Researcher: This site on Ctha_0036, a bacterial UPF0235 protein, mixes exposed loop backbone with charged, polar and nonpolar side chains. A binder must replace the hydrogen bonds to water that it displaces while fitting an uneven surface.

The target sequence is: MISCSEKNGAVDFSVRLQPRASKNEIVGEYDGALKIRIAAPPVENAANKACIEFLAKTFGIAKSQVEILSGDTSRNKLIRIYGIDKTTLLAKFYSKS

The starting antibody Fv is: VH: EVQLVESGGGLIQPGGSLRLSCAASGFTISNFNMSWVRQAPGKGLEWVSVIQVVGDTRYADSVKGRFTISRDNSKNTLYLQMSSLRAEDTAVYYCARFGDGDGNYWGQGTMVTVSS VL: DIQMTQSPFTLSASVGDRVTITCRASQSVRKILNWYQQKPGKAPKLLIYAASNLQSGVPSRFSGSESGTDFTLTISSLQPEDFATYYCQQFAQPPFTFGQGTKVEIK

Computed backbone of the complex, before any changes:
């Protein structure tokens, strides 16, 4: 199960990006982090932009509600999402479908 | 082209019930968090409720227990079921998708008047 | 809950004036703040998103800025079509609160 925490009306969790994928997709969990394949080159700006866009689409929220707190140059990133809570986050990642 | 069109407003007595509808076109409502916002005559905007993508709902304290937000994905329509209506519920009701630039949309509103 | 304290409540100005409207959030909303313009009988219209980004089709005389929890909407040279009511909104956490509004009137 991914590790996540609520802070000030937001939810923090870790992701591990796999760039150069054929599509954006959640592929599981690794060491408490959410593993995400990203259809973007492994350069900082492209992968980060694609990650933000994918997470915003996943939760039906604005891109401004997704923040990379740390790991701008790393495939291991700490993410903050505003406007949803831990229950909503976990329901999306662990729902059947 | 994105459109949100509210309907179902009208005059109702206190204690009554009313169901508002918001027909969406140009996007699939189940892919986005959708809200109701109201504005009493001559007053400011007040957020009422949200339904999130996963189906979770949240309400302003002023309507909690009396209003229910829902959606019908086959009709691409958002609903607000209002019950135990009070005079202070008199307002124009908007449906809205909050967001950045190309993701922010509002309907034109439907008027609800609660009067004895 | 996050309170949005908007000032002034009413503002009288002339065409060509520089107009400044402020919102203060009671706690951090980061940049998850929109500014809207509303004319009588109409739905709110988005002017500024993410605190400082100008919406497509909105004149460049409108701008937004932030400092901590203080947010400012500026109209650099007021035009006749700018007489309206303005609202800030946060949607960083429910309830997604609005400022009380600022009515900009002809002096």
């Amino acid at each position: 199960m991914i590790s996540c925490s609520e802070k000030n009306g937001a939810v923090d969790f870790s992701v591990r990006l796999q760039p150069r994928a054929s599509k954006n997709e959640i592929v599981g969990e690794y060491d408490g982090a959410l593993k995400i394949r990203i259809a973007a080159p492994p350069v900082e700006n492209a992968a980060n932009k694609a990650c933000i866009e994918f997470l915003a689409k996943t939760f039906g929220i604005a891109k401004s509600q997704v923040e990379i707190l740390s790991g701008d140059t790393s495939r291991n990133k700490l993410i903050r999402i505003y406007g949803i809570d831990k229950t909503t986050l976990l329901a999306k990642f662990y729902s059947k479908s | 082209e994105v459109q949100l069109v509210e309907s179902g407003g009208g005059l109702i007595q206190p204690g009554g019930s009313l169901r508002l509808s918001c027909a969406a076109s140009g996007f699939t409502i189940s892919n986005f968090n959708m809200s109701w916002v109201r504005q009493a005559p001559g007053k400011g905007l007040e957020w009422v409720s949200v339904i999130q993508v996963v189906g979770d709902t949240r309400y302003a304290d002023s309507v909690k227990g009396r209003f229910t937000i829902s959606r019908d994905n086959s009709k691409n329509t958002l609903y607000l079921q209002m019950s135990s209506l009070r005079a202070e519920d008199t307002a124009v009701y908007y449906c809205a998708r909050f967001g950045d630039g190309d993701g922010n949309y509002w309907g034109q509103g439907t008027m609800v008047t609660v009067s004895s | 809950d996050i309170q949005m304290t908007q000032s002034p409540f009413t503002l009288s100005a002339s065409v060509g004036d520089r107009v400044t409207i402020t919102c203060r959030a009671s706690q951090s909303v980061r940049k998850i703040l929109n500014w809207y313009q509303q004319k009588p009988g109409k739905a709110p219209k988005l002017l500024i998103y993410a605190a400082s980004n100008l919406q497509s089709g909105v004149p460049s005389r409108f701008s937004g800025s932030e400092s901590g929890t203080d947010f400012t909407l500026t109209i650099s040279s007021l035009q006749p079509e700018d007489f309206a009511t303005y609202y800030c909104q946060q949607f960083a956490q429910p309830p997604f609160t609005f400022g009380q509004g600022t009515k900009v009137e002809i002096k």

Modeller: Each verdict on binding rests on a predicted interface, so structures and outcomes alike are computed, not measured. HC and LC mark the binder's heavy and light chains, numbered sequentially rather than by an antibody scheme.

Researcher: The first round pairs HC N31S with LC A50T. The asparagine grazes target K57 and G60, and the alanine grazes target S64. What happens?

Modeller: The pair is favored by the calculation and becomes the running best. Both new residues stay peripheral. Elsewhere, HC N33 gains a hydrogen bond to the target F59 backbone, HC D56 is no longer close to the like-charged target D85, and LC Q93 loses its bond to the target N8 backbone. The benefit may be indirect, and neither change can take sole credit.

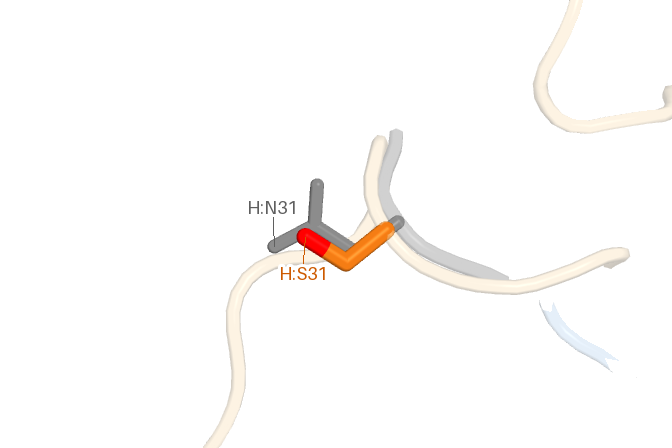
HC N31S, with the old side chain gray and the new one orange; target residues, otherwise blue, are too distant to appear. Each close-up shows one of several predicted models, with close polar atoms joined by dashes; the text goes by what most predictions agree on, which may be fewer bonds.

Researcher: What about HC S31R with LC I32S? The serine skims target K57 and G60, while the isoleucine rests against target Q65 and Y82.

Modeller: Binding is predicted to be much weaker, so neither is kept. No reliable bound arrangement emerges. Lost nonpolar packing or the bulky arginine could be responsible.

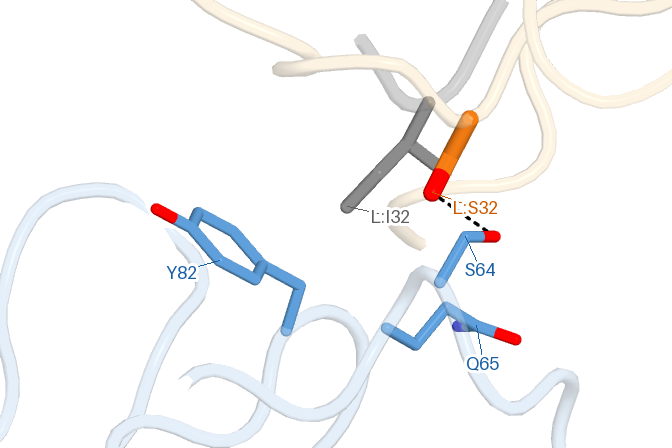
LC I32S beside target S64, Q65 and Y82.

Researcher: HC V54, in CDR-H2, lies against target helix residues A91 and K92. How does HC V54Y fare?

Modeller: It is disfavored by the calculation, and valine stays. Tyrosine contacts target F59 and K92, hydrogen bonding to K92 and the T58 backbone. However, the bonds from HC N33 to target F59 and HC R58 to target T88 disappear. Accommodating the ring may cost its neighbors more than it adds.

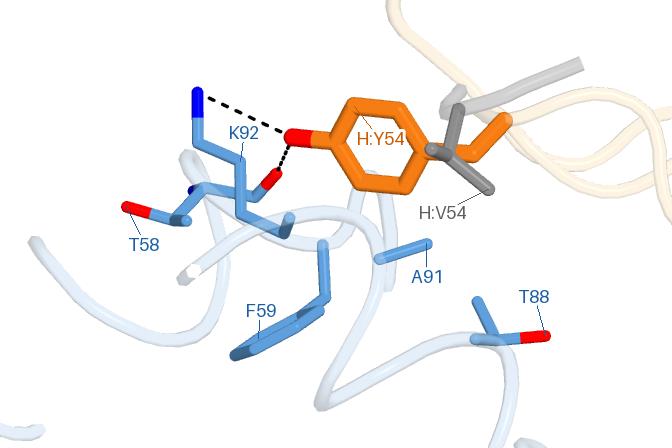
HC V54Y among target T58, F59, T88, A91 and K92.

Researcher: And LC F91L with LC P94Y, in CDR-L3? The phenylalanine meets target Q65 through packing and a hydrogen bond from its own backbone; the proline covers target G83.

Modeller: The calculation strongly disfavors the pair, which is dropped. The complex is too uncertain to describe. Removing an aromatic ring and a backbone-restraining proline might reshape the loop, but this round cannot separate their effects.

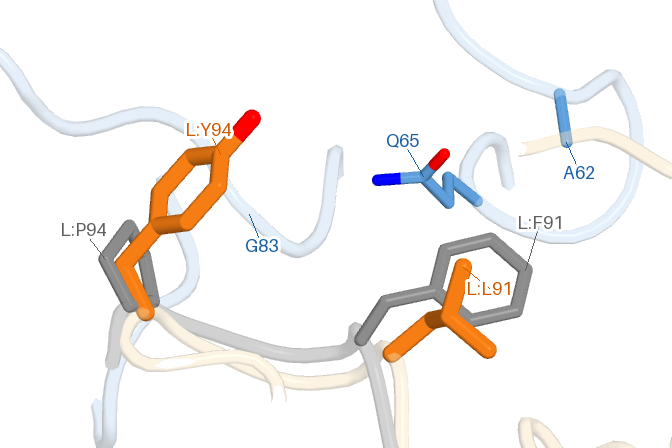
LC F91L and P94Y with target A62, Q65 and G83.

Researcher: What does HC V54L do, given valine's contacts with target A91 and K92?

Modeller: This design is predicted to bind much more weakly and is set aside. Leucine touches the same residues, LC F91 gains contact with target A62, and HC R58 loses its bond to target T88. That hardly explains so large a drop. Since tyrosine also loses, valine's compact, beta-branched shape may matter.

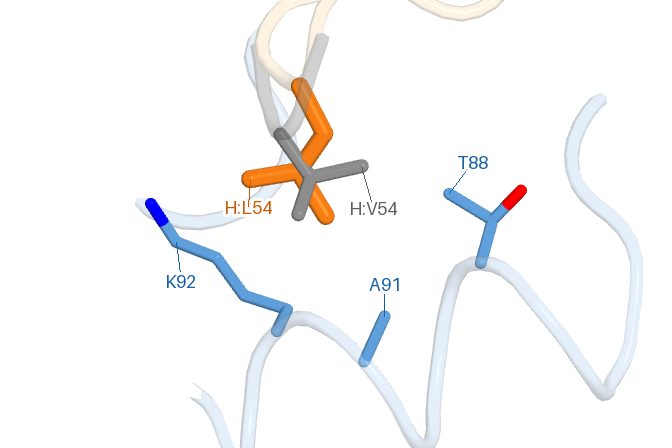
HC V54L next to target T88, A91 and K92.

Researcher: LC I32L swaps the CDR-L1 isoleucine against target Q65 and Y82 for its isomer. What follows?

Modeller: Weaker binding is predicted, so isoleucine remains. Leucine keeps both partners and reaches target S64, but LC R30 loses its packing against target E67, and HC D56 again approaches target D85. Moving the branch point probably shifts the surrounding fit.

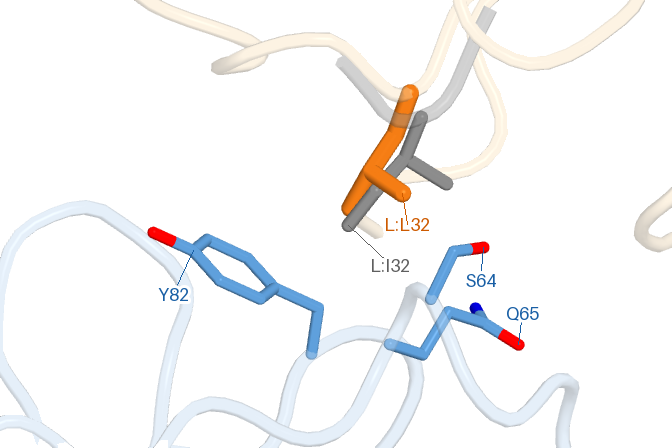
LC I32L alongside target S64, Q65 and Y82.

Researcher: HC F32, in CDR-H1, sits against target G60. What comes of HC F32L?

Modeller: It is predicted to bind more tightly and becomes the running best. Leucine still covers target G60, HC N33 now packs there too, and HC R97 gains hydrogen bonds to the target G60 and I61 backbone. The smaller side chain plausibly lets its neighbors approach this loop, where glycine leaves the main chain accessible.

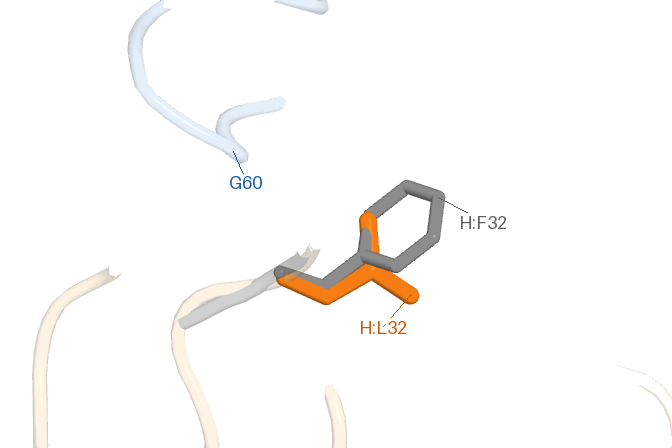
HC F32L with target G60.

Researcher: Next door, HC S31 only brushes target K57 and G60. How about HC S31L?

Modeller: Predicted binding is essentially unchanged, and the running best keeps serine. Leucine makes the same marginal contact, so its extra nonpolar surface probably goes unused.

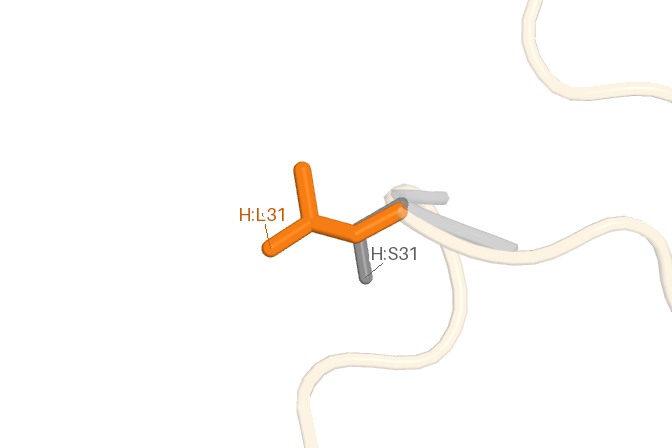
HC S31L, with no target residue near enough to draw.

Researcher: What about LC F91L alone, replacing the residue that packs against and hydrogen bonds to target Q65?

Modeller: It is strongly disfavored by the calculation and discarded. The binder cannot be placed with confidence, so this change is damaging even without LC P94Y. Leucine could in principle make the same backbone bond, which suggests that the ring supplies packing or supports the loop.

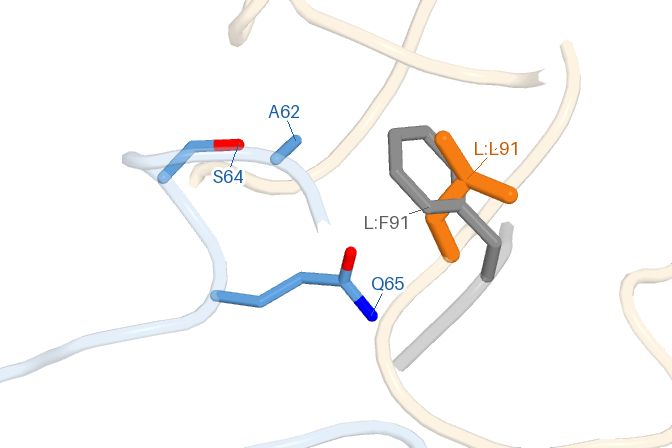
LC F91L near target A62, S64 and Q65.

Researcher: HC V53K comes with HC R97V. The valine contacts target F59, and the arginine bonds to the target G60 and I61 backbone. What is the result?

Modeller: Together they are predicted to bind more weakly, and neither carries forward. Lysine bonds to the target K57 backbone and lies along T58, F59 and G60, but HC V97 has no stable partner. Packing also lapses between HC N33 and target G60, and between HC V54 and target A91. Losing arginine's hydrogen bond donors may outweigh lysine's gains, though neither change is isolated.

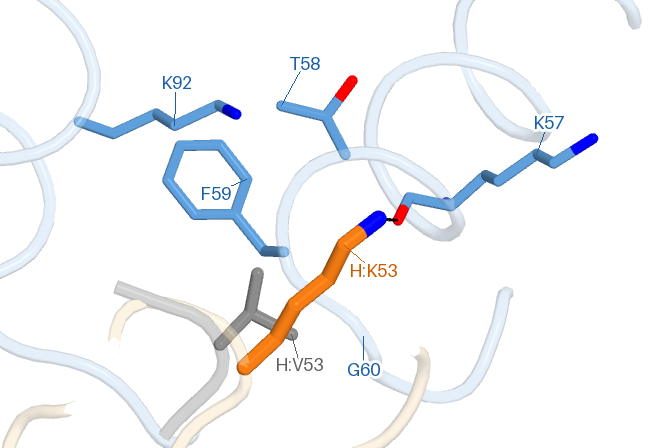
HC V53K among target K57, T58, F59, G60 and K92.

Researcher: How do HC R97H and LC F91D fare, replacing the arginine at target G60 and I61 and the phenylalanine at target Q65?

Modeller: Much weaker binding is predicted, leaving the running best as it is. Histidine scarcely reaches target G60, while aspartate keeps the backbone bond to target Q65 without the packing. HC V53 and D100 gain contacts, but HC V54 leaves target A91 and LC P94 leaves target G83. Histidine's shorter reach and the missing phenyl ring could both contribute.

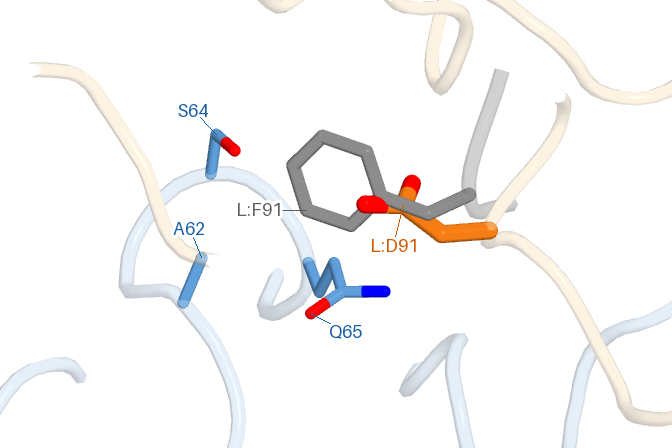
LC F91D beside target A62, S64 and Q65.

Researcher: HC D56, in CDR-H2, hydrogen bonds to target T88. What does HC D56F do?

Modeller: The calculation favors it, making it the running best. Phenylalanine gives up that bond and spreads over target T87, T88 and A91, while HC V54 loses contact with that alanine. Threonine and alanine both offer methyl groups, so this helix face likely suits a ring better than a carboxylate, especially with acidic target D85 nearby.

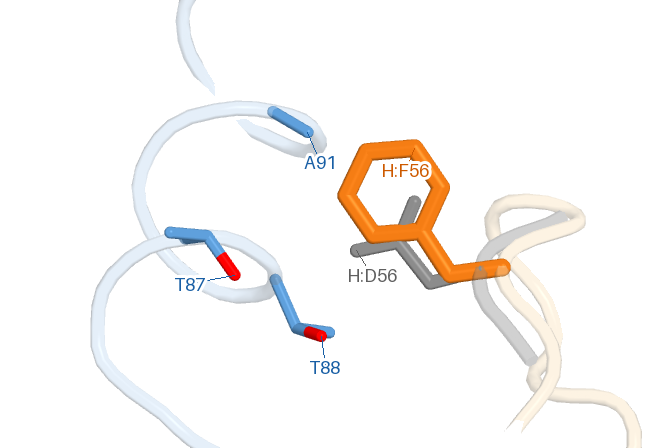
HC D56F with target T87, T88 and A91.

Researcher: HC G99, in CDR-H3, makes only glancing contact with target A62. And HC G99Y?

Modeller: That design is predicted to bind far more weakly, so glycine stays. Tyrosine packs against target I61 and A62, and other binder residues gain contacts with target A62 and S64. Yet HC N33 loses its bond to the target F59 backbone, and HC R97 its bonds to target G60 and I61. The ring seems to displace polar interactions that extra packing cannot replace.

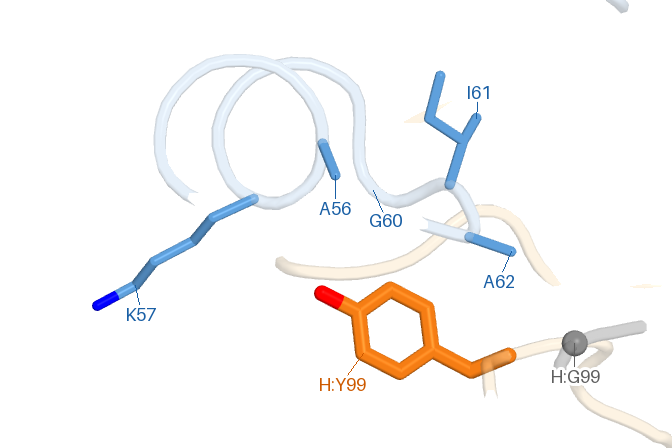
HC G99Y amid target A56, K57, G60, I61 and A62.

Researcher: What about HC V54K with LC F96W? The valine now leans on target K92, and the phenylalanine on target G83.

Modeller: This combination is heavily disfavored by the calculation and is not retained. There is no trustworthy geometry to inspect. Lysine might repel target K92, or tryptophan might crowd target G83.

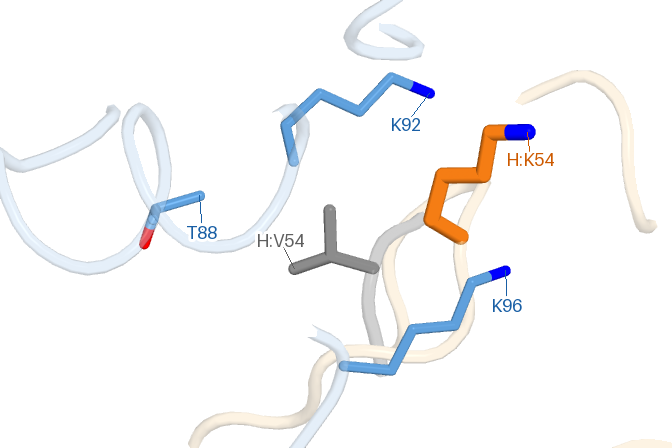
HC V54K near target T88, K92 and K96.

Researcher: LC R30, in CDR-L1, lies against target E67 and Y82 and forms a salt bridge with that glutamate. How does LC R30K compare?

Modeller: It is predicted to bind about as tightly, and arginine is retained. Lysine preserves the salt bridge and the contact with target Y82, suggesting that either long, positive side chain serves.

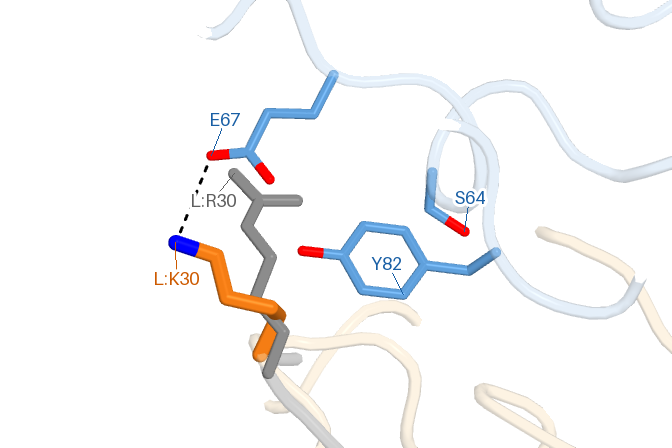
LC R30K beside target S64, E67 and Y82.

Researcher: And LC R30I, replacing the same arginine at target E67 and Y82?

Modeller: The calculation strongly disfavors it, so arginine stays. Isoleucine still touches target Y82, but the salt bridge is gone, and LC F96 loses contact with target G83. Set beside lysine, this points to charge and reach as the useful properties.

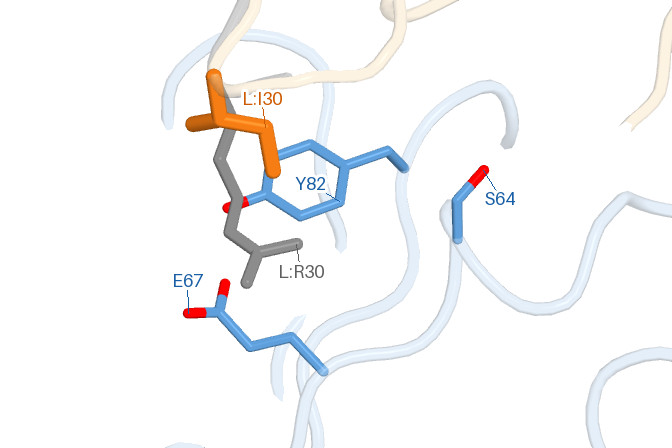
LC R30I with target S64, E67 and Y82.

Researcher: Which design is best overall?

Modeller: The one carrying HC N31S, F32L and D56F with LC A50T. It is predicted to bind much more tightly than the start, with a confidently modelled interface.

Its sequence is: VH: EVQLVESGGGLIQPGGSLRLSCAASGFTISSLNMSWVRQAPGKGLEWVSVIQVVGFTRYADSVKGRFTISRDNSKNTLYLQMSSLRAEDTAVYYCARFGDGDGNYWGQGTMVTVSS VL: DIQMTQSPFTLSASVGDRVTITCRASQSVRKILNWYQQKPGKAPKLLIYTASNLQSGVPSRFSGSESGTDFTLTISSLQPEDFATYYCQQFAQPPFTFGQGTKVEIK

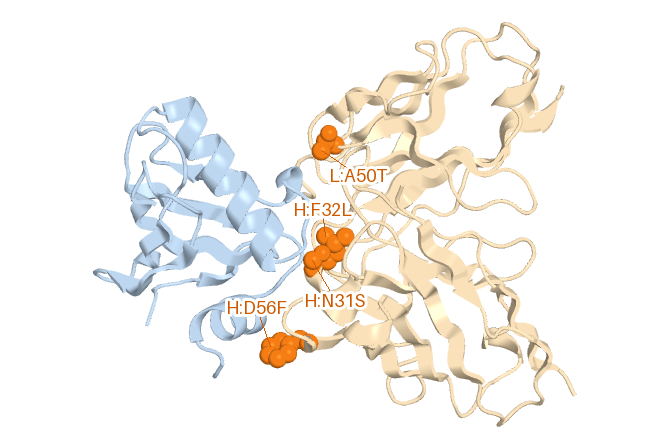
The whole final complex, with the target pale blue, the binder pale orange, and side chains that differ from the start as orange spheres.

Researcher: What does this target want from a binder?

Modeller: The predictions favor hydrogen bonds from HC N33 and R97 to the target backbone from F59 to I61, with leucine at HC 32 and glycine at HC 99 apparently leaving room. Along the target helix from T87 to K92, they favor an aromatic ring at HC 56 and compact valine at HC 54. HC R58 pairs with target D85 and HC D100 bonds to target S64, though neither is varied.

On the light chain, they favor a long positive side chain at LC 30 for target E67, isoleucine at LC 32 against target Q65 and Y82, and phenylalanine at LC 91 against target Q65. They argue against removing that charge or ring, enlarging HC 54 or HC 99, and adding contacts at the expense of bonds to the target's loop backbone.